# Antibody variants against a Roadblock/LAMTOR2 domain protein

The target was a Roadblock/LAMTOR2 domain-containing protein from an Aquificaceae bacterium.

Target sequence: MKNYIVSTIDGLPIENTFNIQKENEVAALTAALSGLSKGLREDLDLGEIGTIIISGDKGCYGMRYIDNERILGMMASDVTSENELLADIDNLTFAMQNNEISINSLAKV

Starting heavy and light variable domains, each numbered sequentially: VH: EVQLQESGTELVKPGASVKISCKASGYTFTDAQMHWVKQRPEQGLEWIGYINSGRRKIKYNEKFKVKATLTADQSSSTAYMQLNSLTSEDSAVYFCKRTPNGRYTKSYWGQGTTLTVSS VL: DIELTQSPSSLSASLGGKVTITCKASQDVMIFVGWYQHKPGKGPRLLIHYSSILQPGIPSRFRGSGSGRDYSFSISNLEGGDIATYYCLQVLYGVTFGGGTKLEIK

Structure prediction before any mutation:
Amino acid sequence: MKNYIVSTIDGLPIENTFNIQKENEVAALTAALSGLSKGLREDLDLGEIGTIIISGDKGCYGMRYIDNERILGMMASDVTSENELLADIDNLTFAMQNNEISINSLAKV
Amino acid sequence: EVQLQESGTELVKPGASVKISCKASGYTFTDAQMHWVKQRPEQGLEWIGYINSGRRKIKYNEKFKVKATLTADQSSSTAYMQLNSLTSEDSAVYFCKRTPNGRYTKSYWGQGTTLTVSS
Amino acid sequence: DIELTQSPSSLSASLGGKVTITCKASQDVMIFVGWYQHKPGKGPRLLIHYSSILQPGIPSRFRGSGSGRDYSFSISNLEGGDIATYYCLQVLYGVTFGGGTKLEIK
Repeated sequence: MKNYIVSTIDGLPIENTFNIQKENEVAALTAALSGLSKGLREDLDLGEIGTIIISGDKGCYGMRYIDNERILGMMASDVTSENELLADIDNLTFAMQNNEISINSLAKV
Repeated sequence: EVQLQESGTELVKPGASVKISCKASGYTFTDAQMHWVKQRPEQGLEWIGYINSGRRKIKYNEKFKVKATLTADQSSSTAYMQLNSLTSEDSAVYFCKRTPNGRYTKSYWGQGTTLTVSS
Repeated sequence: DIELTQSPSSLSASLGGKVTITCKASQDVMIFVGWYQHKPGKGPRLLIHYSSILQPGIPSRFRGSGSGRDYSFSISNLEGGDIATYYCLQVLYGVTFGGGTKLEIK
């Protein structure tokens, strides 16, 4: 199973497969970075928001808006290429755009 | 109230093209994906692709990438699907469908457009 | 591309009975499987998404399960209103529908 987190644009986690105790921090940081990225996209006229990748020597973390209210975050181990992470983000974004989850389901966490 | 109104029944000749419309109302057209699905009685349902005009994103089932072209007109809240080089295999009922997302919780389907390609 | 093998293609069962439909994906689809009900003259109705999560308003006699490549769907306490064709679908790698299962009730 792939490691991902889904956060609201307000930084609240709504789905998490990481099994880490820092879920709230990751969701908040994901929302903050994605919001700054949107601002930069608008200021530079870059068009539709793409993906933010943070690459470390032990892995990668990628972020992309699912829709106007939700943000997907995915982590890959150091054996997963950035291209593989981007493909996973594309696929999960598509799958999550086609499901019937509303933002009001946040209480399940 | 969300409504998706498709164009009427089409009877066309082989080799021609047709453009099927799906007019949306009751929601913000640019906030959601519009999907297209093909139904033939004995072959069931096939997904053709989607368009999200607000995010300028289109995705096709590889099987339909040459056959179908998806467009949208934001000012009229209308999605379009053009089918090219029609054959009898293209005779089907075609549905548009708005999928749920973080803002919208339900799927809505158009009434279906029956396309008949007579040889 | 992803193939979704749905079994059986048709079923006949009695009122109050139970039926089970299976759906096998050609590769791992990570629970992104849904189940639709389609009655003639109406658009398909989504019953289950995320393999096992019922849509609002869907009775608990409808049940889904599965992960990876293998998914199943069941209807308990069958009613006349359950006469329909049922489809599985995966939404991780594009959209693929299963071949459908026509349910008849004696």

All structures and binding outcomes here were predicted by computation, not measured in an assay.

## Trial 1: heavy K106R + light V95M

With heavy K106R + light V95M, predicted engagement with the target intensified. In CDR-L3, valine had packed against target F94, and the longer, flexible methionine reached N98 on the same helix too. Heavy 106 only grazed target E100 as either residue, and heavy R55 stopped packing on target D67. Methionine's reach was a plausible but unisolated cause. This variant became the parent sequence.

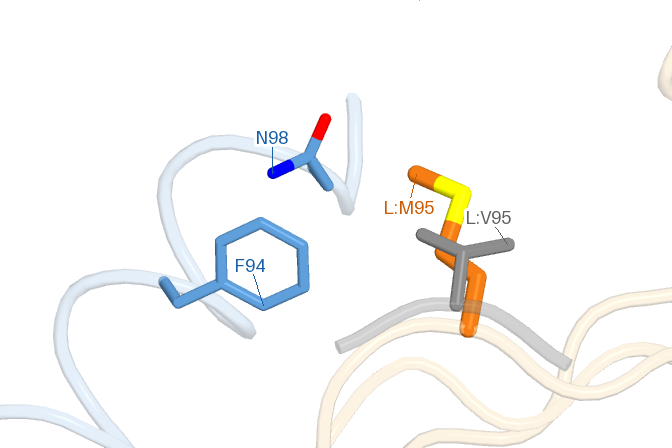
Light V95M beside target F94 and N98, with the old side chain gray, the new one orange and target residues blue. Only one of the repeated predictions is pictured each time, with dashes for its possible hydrogen bonds; the text goes by what most predictions agree on, which may be fewer bonds.

## Trial 2: heavy H35N + light F32I

The heavy H35N + light F32I form was predicted to grip the target far less tightly. Heavy H35 had packed on target F94 and hydrogen-bonded to N98, while light F32 had covered target L92, A95 and M96. The variant could not be placed reliably, but both changes replaced rings with smaller groups, perhaps leaving the helix poorly covered. The parent sequence stayed.

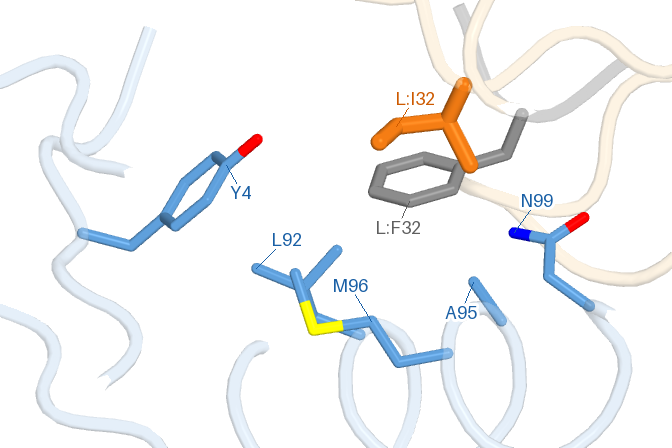
Light F32I with target Y4, L92, A95, M96 and N99.

## Trial 3: heavy K57F + light M95Q

Probably, heavy K57F + light M95Q left the binder holding the target much more loosely, and no dependable complex emerged. Heavy K57 had merely brushed target I49, whereas light M95 had packed on target F94 and N98. Glutamine's polar amide may have suited the phenyl ring less than valine or methionine did, though K57F could also have been responsible. Neither change was kept.

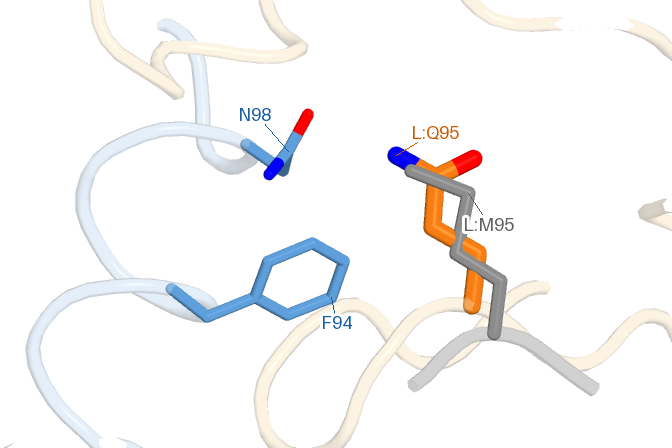
Light M95Q, overlaid on the parent's pose, with target F94 and N98.

## Trial 4: heavy T105R + light V91I

Per the model, heavy T105R + light V91I probably enhanced recognition. In CDR-H3, threonine had scarcely reached target E100. Arginine formed a salt bridge with target D67, hydrogen-bonded to the Q97 backbone and packed on I101, although it lay near the like charge of R70.

Light I91 kept valine's packing on target A95 and N98 and added N99, while light Y50 lost a backbone hydrogen bond to that residue. Greater reach may have helped at both positions, and both changes entered the parent sequence.

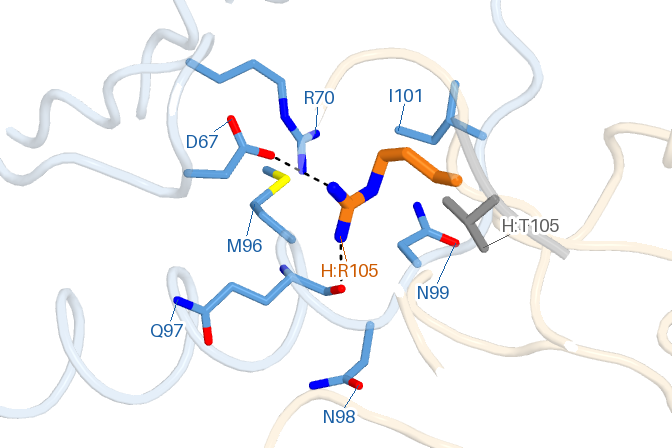
Heavy T105R with target D67, R70, M96, Q97, N98, N99 and I101.

## Trial 5: heavy R106A + light I91P

The heavy R106A + light I91P variant's engagement likely faded sharply, leaving its placement uncertain. Heavy R106 had little contact to lose, but light I91 had rested on target A95, N98 and N99. Proline restricts the backbone and lacks an amide hydrogen, so it may have distorted CDR-L3. Both changes were dropped.

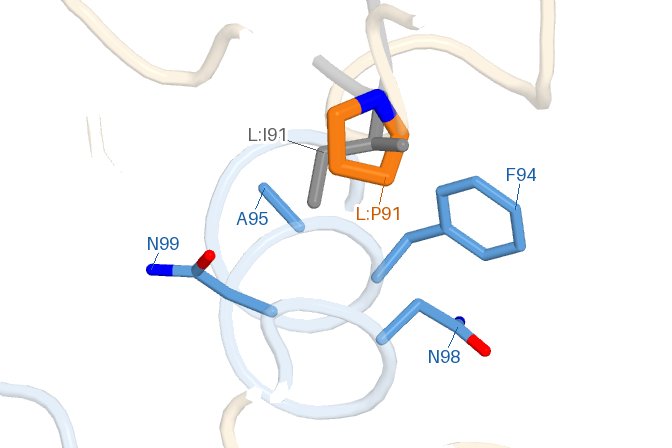
Light I91P, overlaid on the parent's pose, with target F94, A95, N98 and N99.

## Trial 6: heavy Y104V + heavy R105A

The heavy Y104V + heavy R105A form had a much weaker predicted grip and no trustworthy binding geometry. Alanine could not reproduce arginine's salt bridge to target D67 or its reach to Q97 and I101. Heavy Y104 had only skimmed target I103, though it might have supported CDR-H3. The parent sequence was retained.

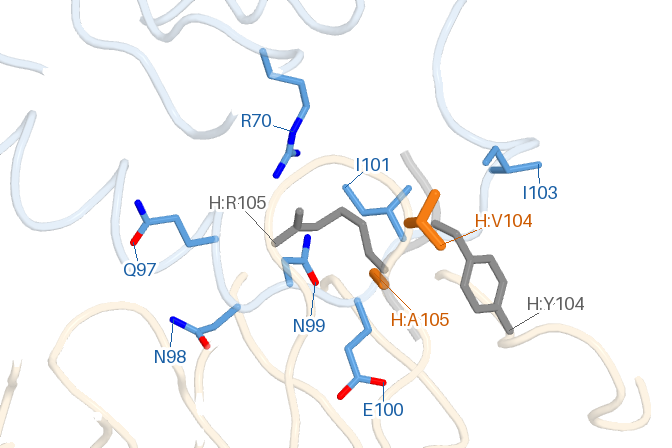
Heavy R105A and Y104V, overlaid on the parent's pose, with target R70, Q97 through I101, and I103.

## Trial 7: heavy K59V + heavy Y104W

Heavy K59V + heavy Y104W probably left the binder attached far less tightly, with no clear position on the target. Heavy K59 had lacked a steady contact in the parent sequence and heavy Y104 had been marginal, so contacts did not explain the loss. Both smaller and larger replacements at heavy 104 had now accompanied steep declines, hinting at a structural role. Neither change was adopted.

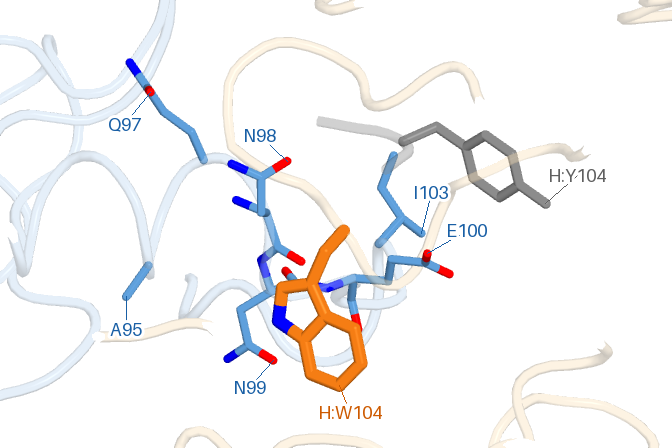
Heavy Y104W, overlaid on the parent's pose, with target A95, Q97 through E100, and I103.

## Trial 8: heavy H35R + heavy R55L + heavy R105H

In the model, heavy H35R + heavy R55L + heavy R105H severely impaired recognition, and no reliable arrangement appeared. Heavy H35 had hydrogen-bonded to target N98, where arginine may have been too long. At heavy 105, shorter and mostly neutral histidine was unlikely to preserve the salt bridge to target D67. Heavy R55 had made only glancing contacts. All three changes were discarded.

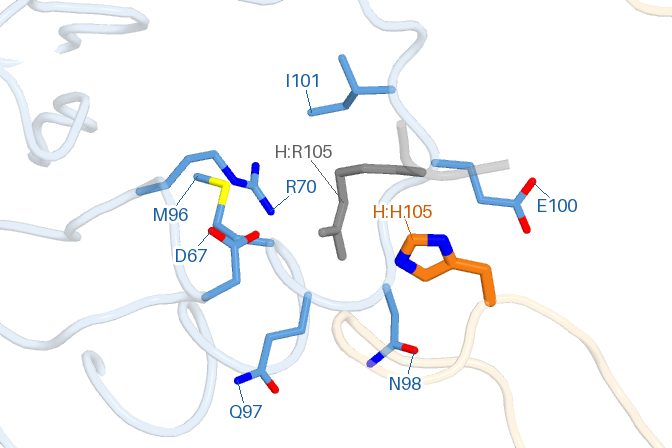
Heavy R105H, overlaid on the parent's pose, with target D67, R70, M96, Q97, N98, E100 and I101.

## Trial 9: heavy S107V + light L92I

Engagement likely faded for the heavy S107V + light L92I variant. Heavy S107 had hydrogen-bonded to target E100, whereas valine, lacking a hydroxyl, only packed there. Light I92 still touched target N91 and L92 and added A95, while light Y50 lost packing on target E15. Taking a polar partner from the glutamate was a plausible cost. The parent sequence stood.

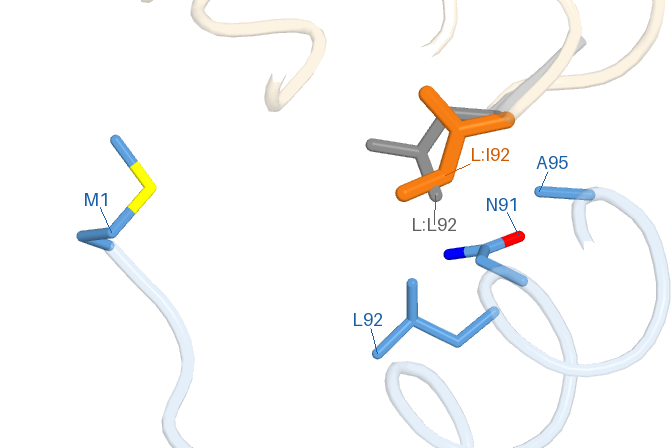
Light L92I with target M1, N91, L92 and A95.

## Trial 10: light Y50E + light L92F + light G94R

The light Y50E + light L92F + light G94R form was expected to grip far less tightly and could not be positioned with confidence. Light Y50 had packed on and hydrogen-bonded to target E15 and N99, so glutamate there risked repelling E15. The bulkier CDR-L3 residues may have crowded target N91, L92 and F94. None was carried forward.

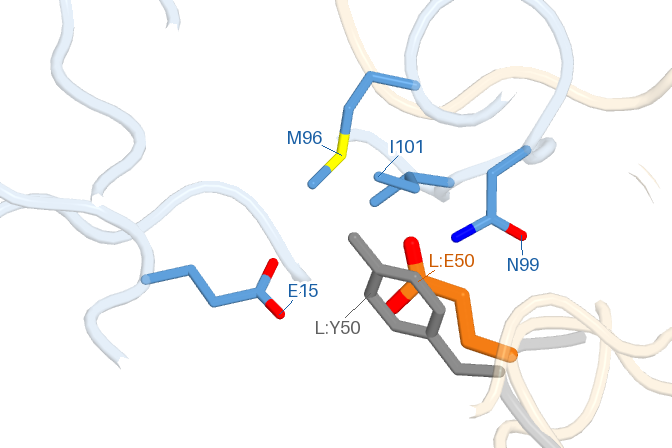
Light Y50E, overlaid on the parent's pose, with target E15, M96, N99 and I101.

## Trial 11: heavy R103L + light I31G + light F32W

Probably, heavy R103L + light I31G + light F32W left the binder holding on more tightly. Tryptophan preserved phenylalanine's packing on target L92, A95 and M96 and extended it to N99, suggesting that this surface suited a broad ring. Heavy 103 traded a salt bridge with target E69 for packing on R70, while light 31 had no steady contact before or after.

Light M30 lost contact with target Y4, and light Y50 with target E15, so those contacts appeared dispensable. All three changes joined the parent sequence.

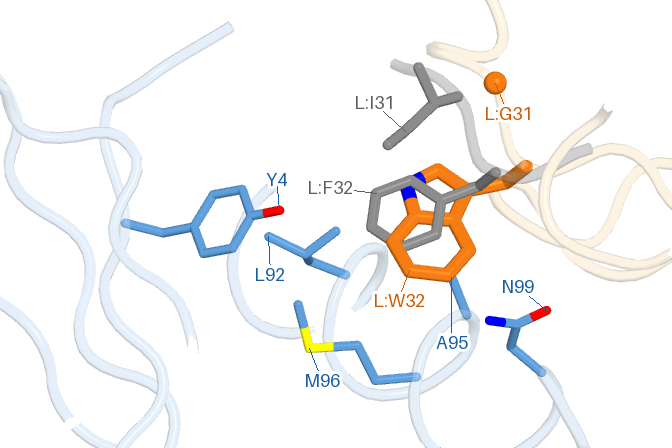
Light F32W and I31G with target Y4, L92, A95, M96 and N99.

## Trial 12: heavy Q33N + light L92M

Per the model, heavy Q33N + light L92M greatly impaired recognition. In CDR-H1, glutamine had hydrogen-bonded to target Q97 and N98, but asparagine, one carbon shorter, reached only Q97. Light M92 kept leucine's contacts, and light Q55 gained a hydrogen bond to target E100. The missing N98 bond may have mattered, though it hardly explained so large a drop. Both changes were set aside.

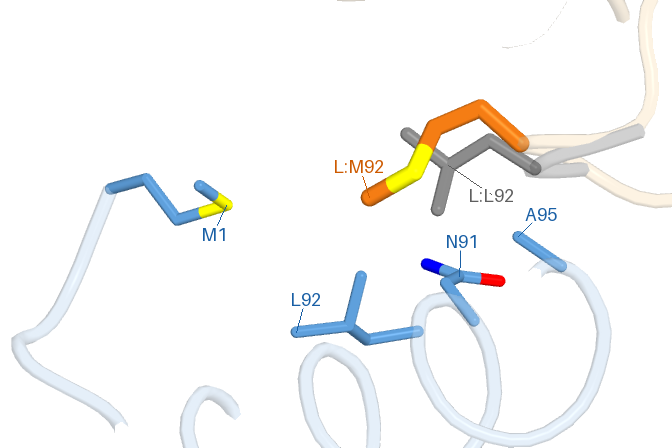
Light L92M with target M1, N91, L92 and A95.

## Trial 13: heavy Q33L + heavy R98N

With heavy Q33L + heavy R98N, engagement likely weakened. Leucine packed on target F94 but gave up the hydrogen bonds to Q97 and N98. Heavy 98 had no steady contact either way. Among other shifts, light M95 lost packing on target N98 and light H49 lost its bond to the target E100 backbone. Together with Q33N, this suggested that heavy 33 needed both length and polarity. The parent sequence was unchanged.

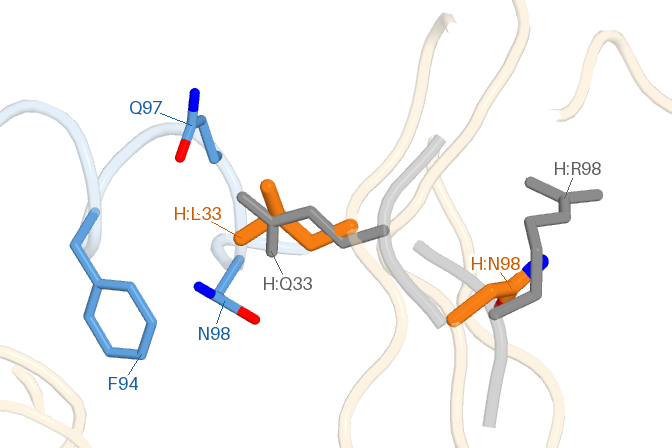
Heavy Q33L and R98N with target F94, Q97 and N98.

## Trial 14: heavy N101L + light I91Y

The heavy N101L + light I91Y form gripped the target more tightly in the prediction. Heavy N101 had hardly touched target D67 and N68, whereas leucine packed on Q97. Tyrosine kept isoleucine's packing on target A95, N98 and N99 and added a hydrogen bond to N99. Heavy K59 and L103 gained packing on target F94 and E69, respectively, although heavy K57 neared the like charge of target R64. Fuller coverage of the helix may have helped, and this became the parent sequence.

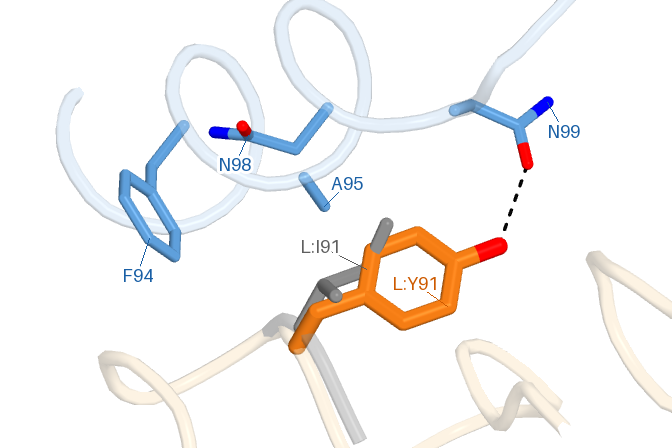
Light I91Y with target F94, A95, N98 and N99.

## Trial 15: heavy G54S + light M30E + light Y91I

Probably, heavy G54S + light M30E + light Y91I left binding about as tight as before. Light 91 lost its hydrogen bond to target N99, while light 30 exchanged packing on target M1 for a salt bridge with K2. Heavy 54 remained without steady contact, heavy R56 gained packing on target E48, and heavy R55 lost its bond to target N68. Either gains offset losses or tyrosine's bond mattered little. The parent sequence was kept.

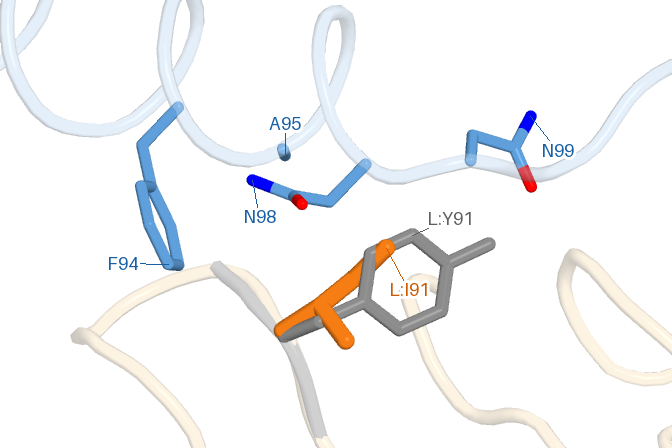
Light Y91I with target F94, A95, N98 and N99.

## The resulting design

The best design came from trial 14, with a confidently modelled interface and far better predicted binding than the start. It carried heavy N101L + R103L + T105R + K106R and light I31G + F32W + V91Y + V95M.

Final sequences: VH: EVQLQESGTELVKPGASVKISCKASGYTFTDAQMHWVKQRPEQGLEWIGYINSGRRKIKYNEKFKVKATLTADQSSSTAYMQLNSLTSEDSAVYFCKRTPLGLYRRSYWGQGTTLTVSS VL: DIELTQSPSSLSASLGGKVTITCKASQDVMGWVGWYQHKPGKGPRLLIHYSSILQPGIPSRFRGSGSGRDYSFSISNLEGGDIATYYCLQYLYGMTFGGGTKLEIK

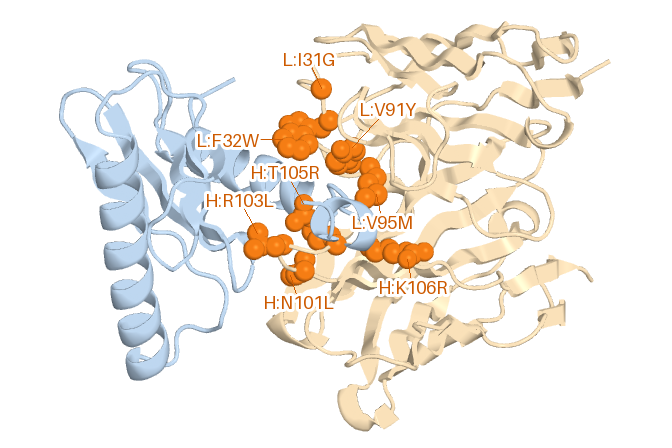
The final complex, with the target pale blue, the binder pale orange and side chains differing from the start as orange spheres.

## What the target wanted

The predictions favored close packing along the target helix from N91 to N98. That meant a broad aromatic at light 32, tyrosine or isoleucine at light 91, leucine at light 92 and methionine at light 95. Heavy W47 and Y50 flanked target F94, and leucines at heavy 101 and 103 covered target Q97 and the E69 and R70 region.

They also favored well-placed polar partners: heavy Q33 and H35 for target N98, and heavy S107 for target E100, which finally paired with heavy K97 as well. Heavy 105 suited a long hydrogen-bond donor. Its arginine ended up bonding to the backbone of target M96, N99 and I101, without the earlier D67 salt bridge.

Changes to avoid were those that shortened or removed these polar groups, shrank light 32, replaced heavy Y104, or put proline at light 91, glutamate at light 50 or glutamine at light 95. Because changes were always tested in combination, each of these preferences remained an inference.